Notebook: a nanobody against a Pedobacter response regulator

Target, a response regulator from Pedobacter (possibly one domain of it): MNKRILTIEDDPDILAILEIVFQEEGFEFISNSKGMTADEITLVHPDLVLLDVRIFGFEKTGAQICKELKQNAETRNLPIILLSAEQNLAQLAEACGADHYINKPFDIDDVVKVVNQFAS
Starting binder, a nanobody (VHH) of 117 residues: QVQLVESGGGLVQSGDSLRLSCTASGRTDDIEDMGWYRQAPGKRRELVADISIGGDTIYADSVKGRFTISRDNTKDTVYLQMNSLKPEDTAVYYCNAFAKEPAEFYWGKGTQVTVSS

Here is the predicted structure of the unmutated complex.
Amino acid sequence: MNKRILTIEDDPDILAILEIVFQEEGFEFISNSKGMTADEITLVHPDLVLLDVRIFGFEKTGAQICKELKQNAETRNLPIILLSAEQNLAQLAEACGADHYINKPFDIDDVVKVVNQFAS
Amino acid sequence: QVQLVESGGGLVQSGDSLRLSCTASGRTDDIEDMGWYRQAPGKRRELVADISIGGDTIYADSVKGRFTISRDNTKDTVYLQMNSLKPEDTAVYYCNAFAKEPAEFYWGKGTQVTVSS
Repeated sequence: MNKRILTIEDDPDILAILEIVFQEEGFEFISNSKGMTADEITLVHPDLVLLDVRIFGFEKTGAQICKELKQNAETRNLPIILLSAEQNLAQLAEACGADHYINKPFDIDDVVKVVNQFAS
Repeated sequence: QVQLVESGGGLVQSGDSLRLSCTASGRTDDIEDMGWYRQAPGKRRELVADISIGGDTIYADSVKGRFTISRDNTKDTVYLQMNSLKPEDTAVYYCNAFAKEPAEFYWGKGTQVTVSS
């Protein structure tokens, strides 16, 4: 019934804000602050993934994780939105097959708009 | 910052083998993934095979069992052994590398592989 948004982000302030906002929009909020493999993400069965490029302590960047998800038949159609401060985020998103990207710092209203667009 | 040079493409018969190689030069210390994509006329570029610095591999379903990716980290070189080639494997094959710092994908200029029936 409720769409499940998985957010992979190591900043606890961002996670706290997004939890409030997505719950207000009627989403199920699932978060991870340590990083997840593509297989682990698949087991969550999300309807959309918000994915930071830089994940402290994790072996892969979000661009690499996104590439892996888009190459797997089970997850190829999973909406993936990159959320990052990287200067080359647009090029990373295009290269890894992300459905959209949002630069940090971001406007909360913009994040909600994008998530509603891709999770519906 | 990173340059990728492919070699090994050519014209072969159905059932033949080819080996592609790609060497990275420049700022190669941060390269994590290397791999191969291909683009046939009128089609989107698609992943063929990818190999991480740790040796983990991913293959497109259409090439599993026929193609093998391998990597020599001491030479910053990735290889694609292509066996049992089919006409549908005809494409320009592009070397790809992902570097983590700064996070960026690099592409080679491509090498043509043509498989006649």

Both chains are numbered sequentially from their first residue, so binder numbers may differ from antibody schemes. Response regulators are bacterial signalling proteins, typically switched by phosphorylation of a conserved aspartate. The site followed here is a patch of the target where helix residues such as Q64, K67, E68, Q71, L92 and A95 sit beside loop residues such as V53, R54, E59, T61 and E86. It mixes a basic lysine and arginine, polar glutamines and small greasy areas.

Structures and verdicts alike are computed; nothing here is measured in a laboratory. The starting binder has no reliably modelled placement on the target, so its early contacts are unknown. Each trial is compared with the working design, the best so far.

Trial 1 makes two swaps: I58→Y in CDR2 and E101→Q in CDR3. The pair ranks lower than the working design, which stays as it is. The first swap trades an aliphatic side chain for a larger aromatic one, and the second removes a negative charge. Neither version has a trustworthy pose, so the contacts cannot explain the drop or divide it between the swaps.

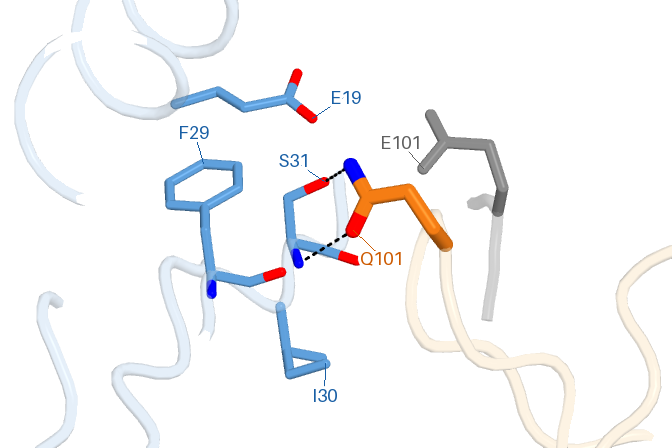
E101→Q, with the old binder laid onto the new pose, near target residues E19, F29, I30 and S31; the old side chain is gray, the new one orange and the target's residues blue. Dashes in these pictures mark polar contacts in a single prediction; the text follows the consensus of the predictions, so the two can differ.

Trial 2 pairs D50→T in CDR2 with F105→S in CDR3. The modelled interface deteriorates, and neither swap is kept. One removes a charge and the other replaces a large aromatic ring with a small polar group. The placement is again unreliable before and after, so the cause stays open.

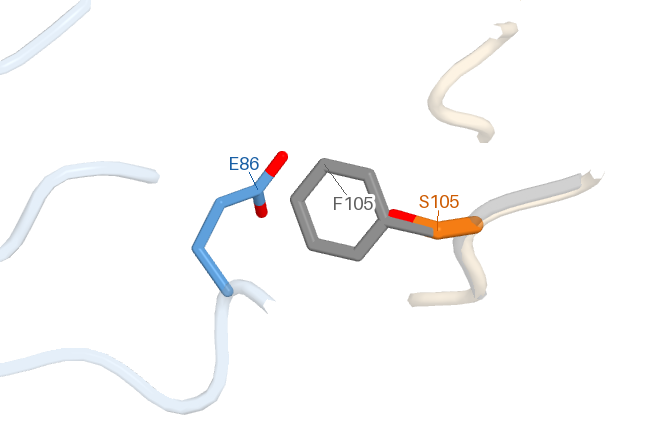
F105→S, with the old binder laid onto the new pose, near target residue E86.

Trial 3 tests D50→E alone. It is predicted to diminish binding, so D50 stays. The negative charge is retained on a side chain one carbon longer, which hints that length matters here, though without a dependable pose that is only a guess.

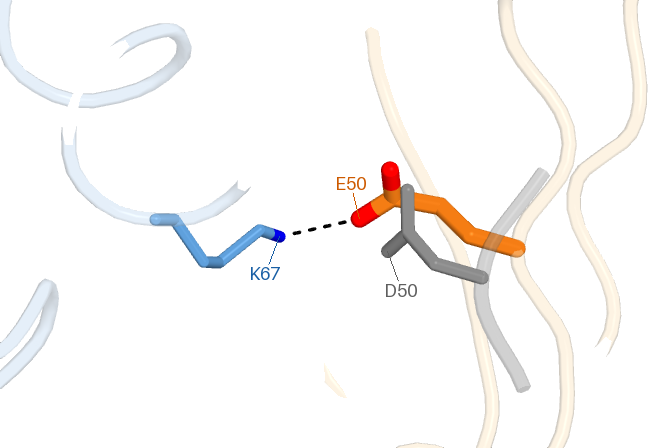
D50→E near target residue K67.

Trial 4 combines E32→D in CDR1 with A103→V in CDR3. The pair ranks higher, and both swaps enter the working design. Contacts can now be read: D32 hydrogen-bonds to the target's Q64, while V103 rests against V53, E86 and L92. Valine offers more nonpolar surface than alanine, which probably suits V53 and L92, but the pair was tried together and the credit cannot be split.

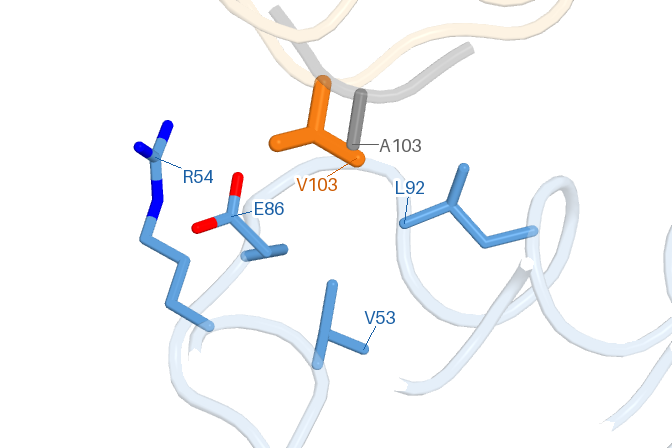
A103→V near target residues V53, R54, E86 and L92.

Trial 5 returns to CDR2 with D50→Y. This variant is expected to be a much weaker binder, and D50 is retained. In the working design D50 forms a salt bridge with the target's K67; with Y50 the confident placement is gone. Tyrosine has no negative charge to offer the lysine, a likely reason for the loss.

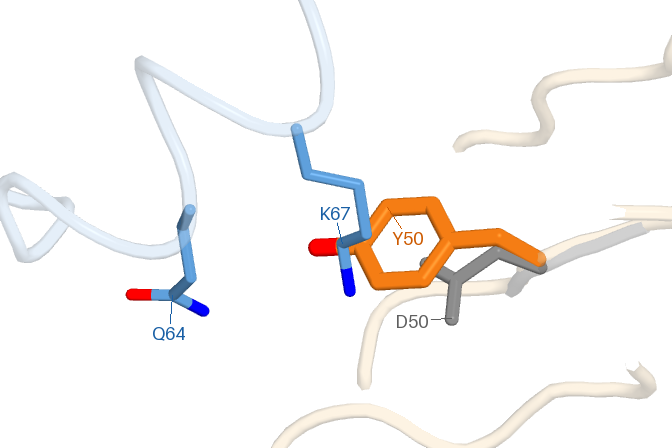
D50→Y, with the variant laid onto the earlier design's pose, near target residues Q64 and K67.

Trial 6 lengthens two acids at once, D33→E in CDR1 and D50→E in CDR2. The modelled interface deteriorates badly, and both aspartates stay. Beforehand D33 hydrogen-bonds to Q64 and shares K67 with D50 through salt bridges; afterwards neither glutamate has a dependable contact. Since both charges are preserved, the extra length is the likelier problem, though the pair does not show which position suffers more.

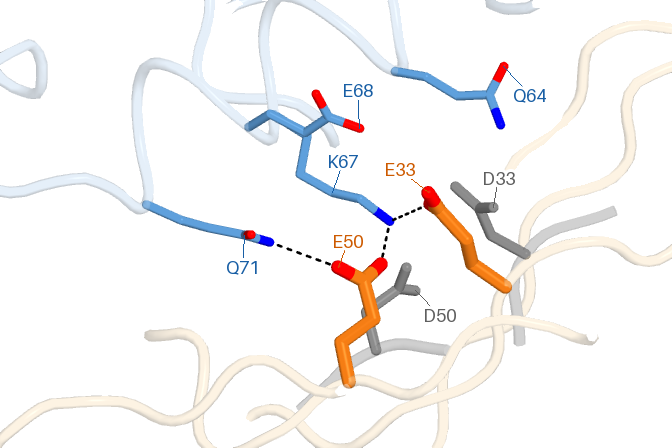
D33→E and D50→E near target residues Q64, K67, E68 and Q71.

Trial 7 swaps I58→L in CDR2. It ranks higher, and L58 joins the working design. I58 lies against E68 and Q71 of the target, whereas L58 is listed against E68 only. The two side chains are equally greasy and differ in shape, but the contact list does not explain the gain.

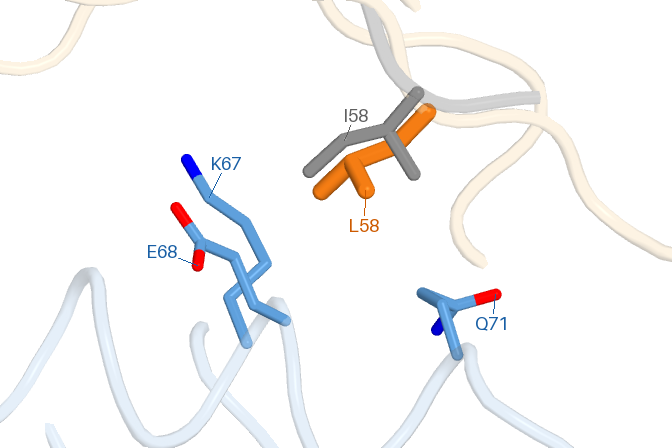
I58→L near target residues K67, E68 and Q71.

Trial 8 swaps D56→S, also in CDR2. The predicted interface is essentially unchanged, and D56 remains. Neither side chain has a lasting contact with the target, which fits the flat result: a charge is removed where it has no partner.

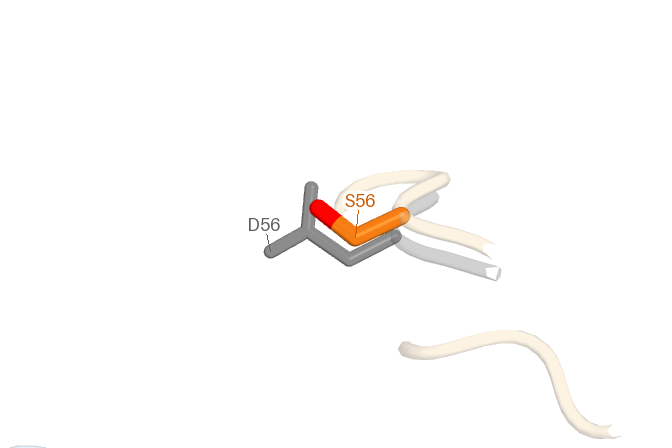
D56→S, with no target residue close enough to be drawn.

Trial 9 swaps D32→N in CDR1. It is predicted to diminish binding severely, so D32 stays. D32 hydrogen-bonds to Q64 in the working design, and N32 leaves no reliable placement. Asparagine is nearly the same size and can still hydrogen-bond, so the missing negative charge is the probable difference.

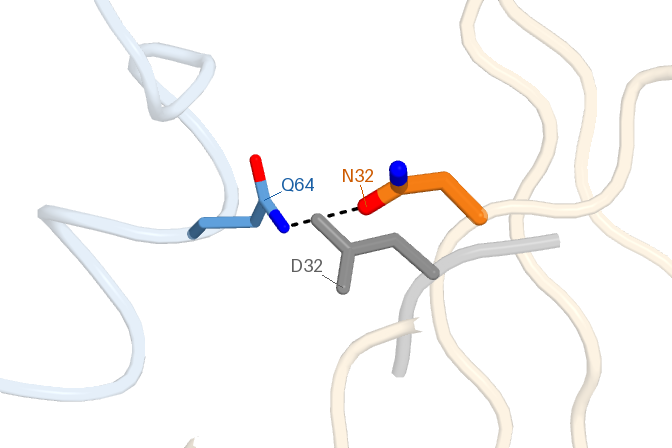
D32→N near target residue Q64.

Trial 10 makes two CDR3 swaps, F98→Y and V103→I. The variant comes out level with the working design, and neither swap is adopted. Y98 keeps the contacts of F98 with T61, A63 and Q64 and adds a hydrogen bond to T61. I103 still meets V53, R54 and L92 and gains T61, but loses E86 and the backbone hydrogen bond to N88. These gains and losses may offset each other.

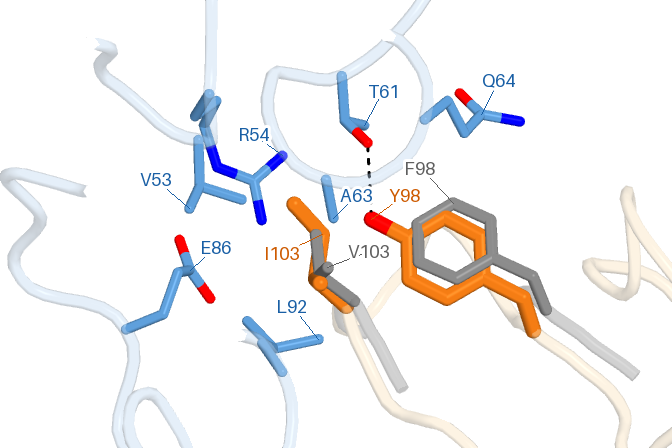
V103→I and F98→Y near target residues V53, R54, T61, A63, Q64, E86 and L92.

Trial 11 swaps D33→G in CDR1. The variant ranks far lower, and D33 is kept. D33 hydrogen-bonds to Q64 and forms a salt bridge with K67; glycine has no side chain to do either, and the confident pose disappears with it.

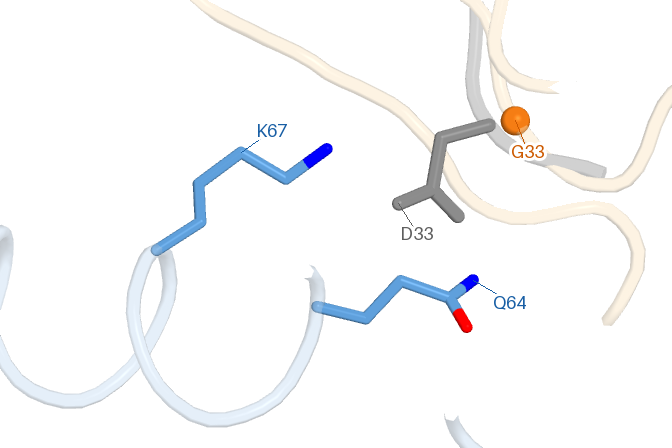
D33→G, with the variant laid onto the earlier design's pose, near target residues Q64 and K67.

Trial 12 swaps F105→L in CDR3. The modelled interface improves, and L105 is carried forward. F105 sits against L92 and A95; L105 keeps both and adds Q91. Elsewhere, the binder's Y37 now meets A95 and the backbone of K100 hydrogen-bonds to R54, while V103 loses R54 and E104 loses its hydrogen bond to N88. A smaller but still nonpolar side chain may simply fit this patch better.

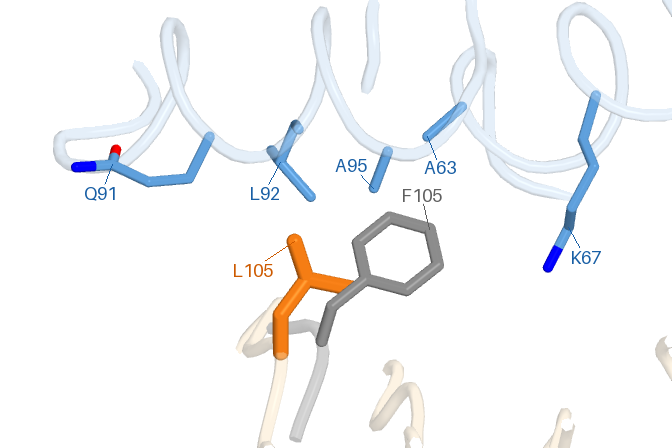
F105→L near target residues A63, K67, Q91, L92 and A95.

Trial 13 swaps P102→T in CDR3. This version is expected to be a far weaker binder, so P102 stays. Residue 102 has no steady contact with the target before or after, yet the whole binder is placed differently. Local contacts therefore do not account for the result.

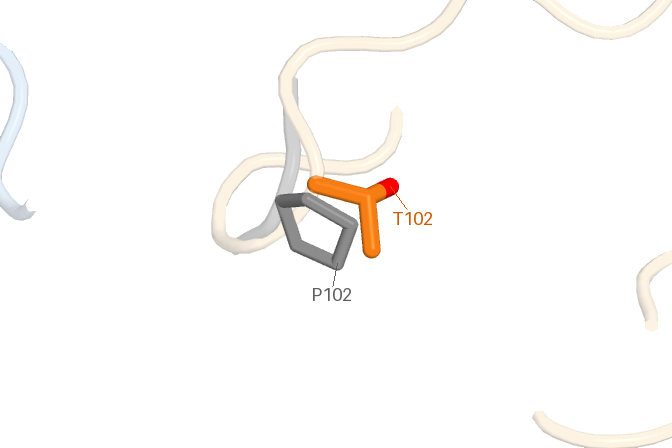
P102→T, with the old binder laid onto the new pose and no target residue close enough to be drawn.

Trial 14 joins L58→I in CDR2 to E101→L in CDR3. Together they rank far lower, and neither is kept. I58 still lies against K67 and E68 and even adds Q71. E101, however, gives up a salt bridge with the target's R54, and L101 makes only slight contact there. Losing that charge pairing is a plausible cause, although the swap at 58 may contribute too.

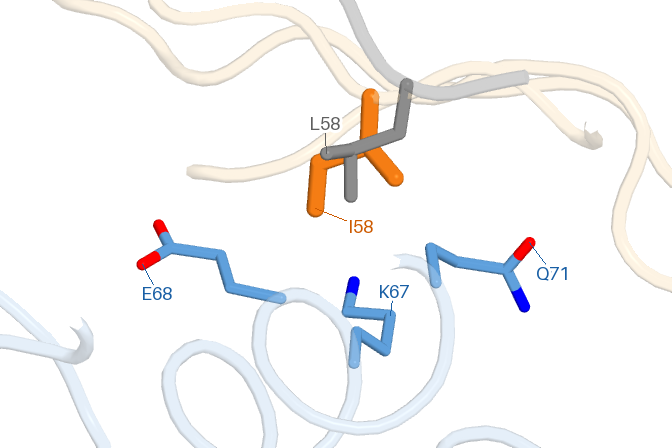
L58→I near target residues K67, E68 and Q71.

Trial 15 changes F98→Q and K100→D, both in CDR3. The modelled interface deteriorates sharply, and both original residues stay. F98 covers T61, A63, Q64 and L92, but Q98 has only weak contact in that area. K100 loses its side-chain hydrogen bond to the backbone of E59, though the backbone bond from position 100 to R54 survives. D50 also loses its packing against K67, and L105 its contact with A95. Glutamine's polar side chain is probably a poor substitute for the phenyl ring, but the share of each swap is unknown.

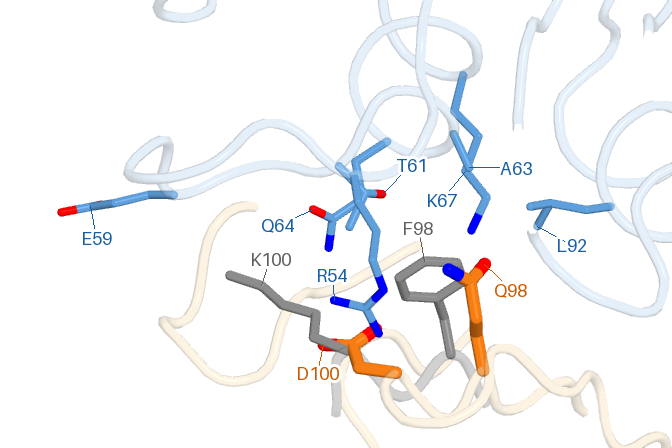
F98→Q and K100→D near target residues R54, E59, T61, A63, Q64, K67 and L92.

Trial 16 combines D56→S in CDR2 with P102→T in CDR3. The pair is predicted to boost binding strongly, and S56 and T102 both enter the working design. S56 has no steady contact, and T102 only grazes R54. Around them, the backbone of E101 gains a hydrogen bond to R54 as its side chain loses the salt bridge, and V103 regains R54; F98 loses A63, and K100 loses its backbone bond to R54. This mixed exchange does not explain so large a gain, especially as D56→S alone was neutral and P102→T alone was strongly unfavorable, both in slightly different backgrounds or the same one.

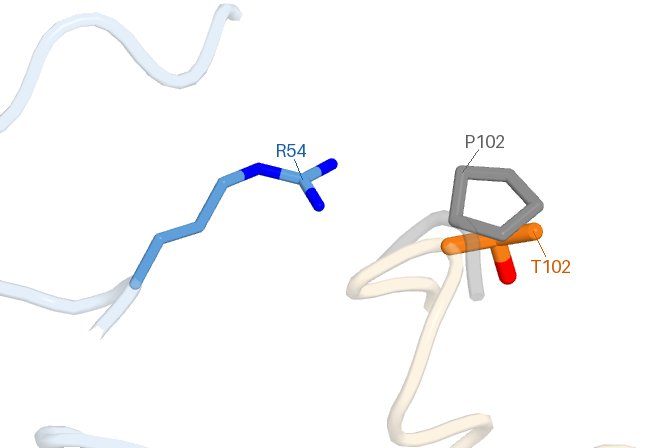
P102→T near target residue R54.

Trial 17 swaps L105→I in CDR3. It ranks lower, and L105 stays. L105 touches Q91, L92 and A95, while I105 keeps only L92. Both are nonpolar and of equal size, so the branching of isoleucine closer to the backbone is the likely handicap.

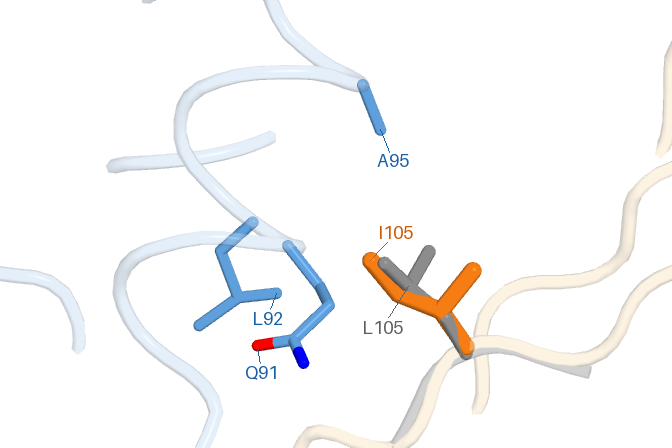
L105→I near target residues Q91, L92 and A95.

Trial 18 pairs F98→H with E101→S in CDR3. The variant is expected to be a much weaker binder, and neither swap is kept. F98 lies against T61 and Q64, and the backbone of E101 hydrogen-bonds to R54; no reliable contacts remain afterwards. Histidine is aromatic but more polar than phenylalanine, which may hurt at 98, yet the pair cannot be untangled.

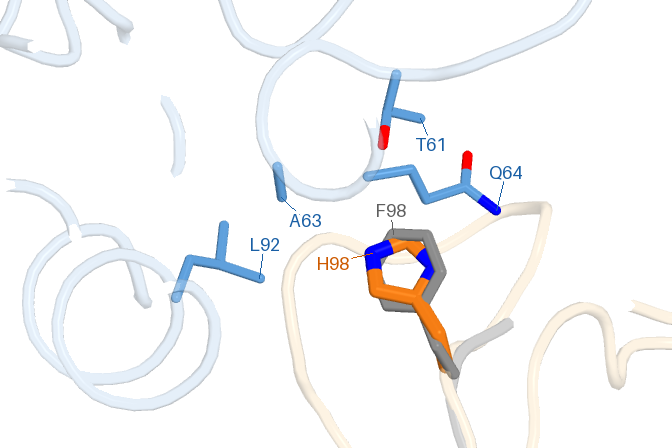
F98→H, with the variant laid onto the earlier design's pose, near target residues T61, A63, Q64 and L92.

Trial 19 swaps L105→G in CDR3. The modelled interface deteriorates drastically, and L105 remains. Its contacts with Q91, L92 and A95 vanish along with the confident pose, as might be expected when glycine leaves no side chain to cover them.

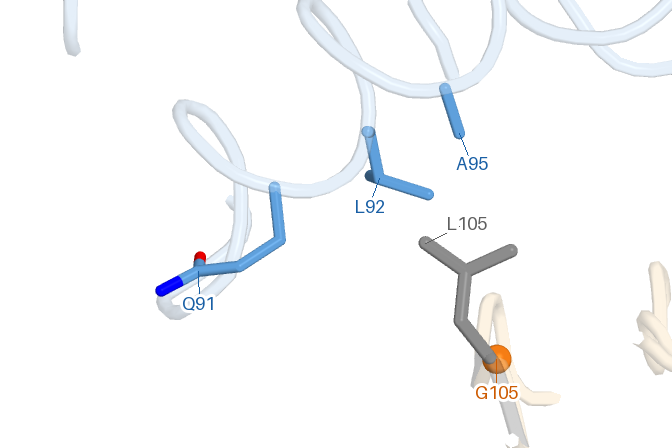
L105→G, with the variant laid onto the earlier design's pose, near target residues Q91, L92 and A95.

The best design overall is the one from trial 16. It carries E32→D, D56→S, I58→L, P102→T, A103→V and F105→L, ranks far above the starting binder, and has a confidently modelled interface.

Final binder: QVQLVESGGGLVQSGDSLRLSCTASGRTDDIDDMGWYRQAPGKRRELVADISIGGSTLYADSVKGRFTISRDNTKDTVYLQMNSLKPEDTAVYYCNAFAKETVELYWGKGTQVTVSS

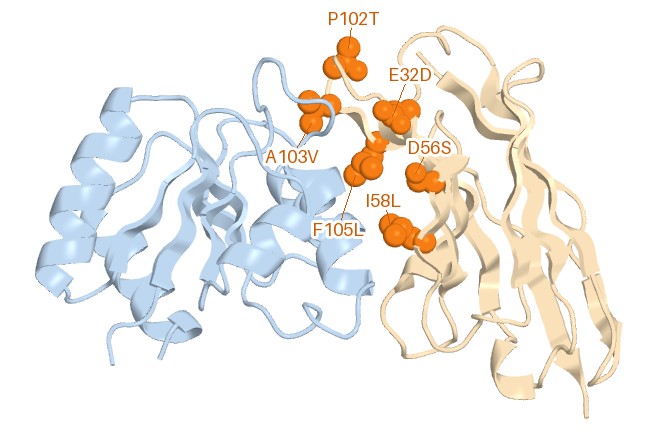
The whole final complex, with the target pale blue, the binder pale orange and the side chains that differ from the start shown as orange spheres.

What this target wants, as far as the predictions favor anything, is first a set of short acids facing Q64 and K67. D33 and D50 both pair with K67, and D33 also hydrogen-bonds to Q64. Neutral replacements at 32, 33 and 50 all rank lower, as does glutamate at 50 alone or at 33 and 50 together. Aspartate is thus the favored choice at all three, with the case for D32 over glutamate resting on a paired trial.

Second, it wants fitted nonpolar side chains in CDR3. Leucine at 105 outranks phenylalanine, isoleucine and glycine against Q91, L92 and A95. Valine at 103 suits the patch around V53 and L92, with isoleucine looking tolerable. An aromatic ring at 98, phenylalanine or perhaps tyrosine, covers T61 and Q64; glutamine and histidine fare badly there, though only in pairs. In CDR2, leucine at 58 is favored beside K67, E68 and Q71.

Third, K100 reaches the backbone of E59, and E101 meets R54, finally through its backbone. Every replacement at these two positions ranks lower, but always with a partner swap, so keeping them is the cautious choice. Position 102 deserves equal care: threonine is favored only alongside S56, a reminder that residues with little direct contact can still matter, and that swaps need not add up.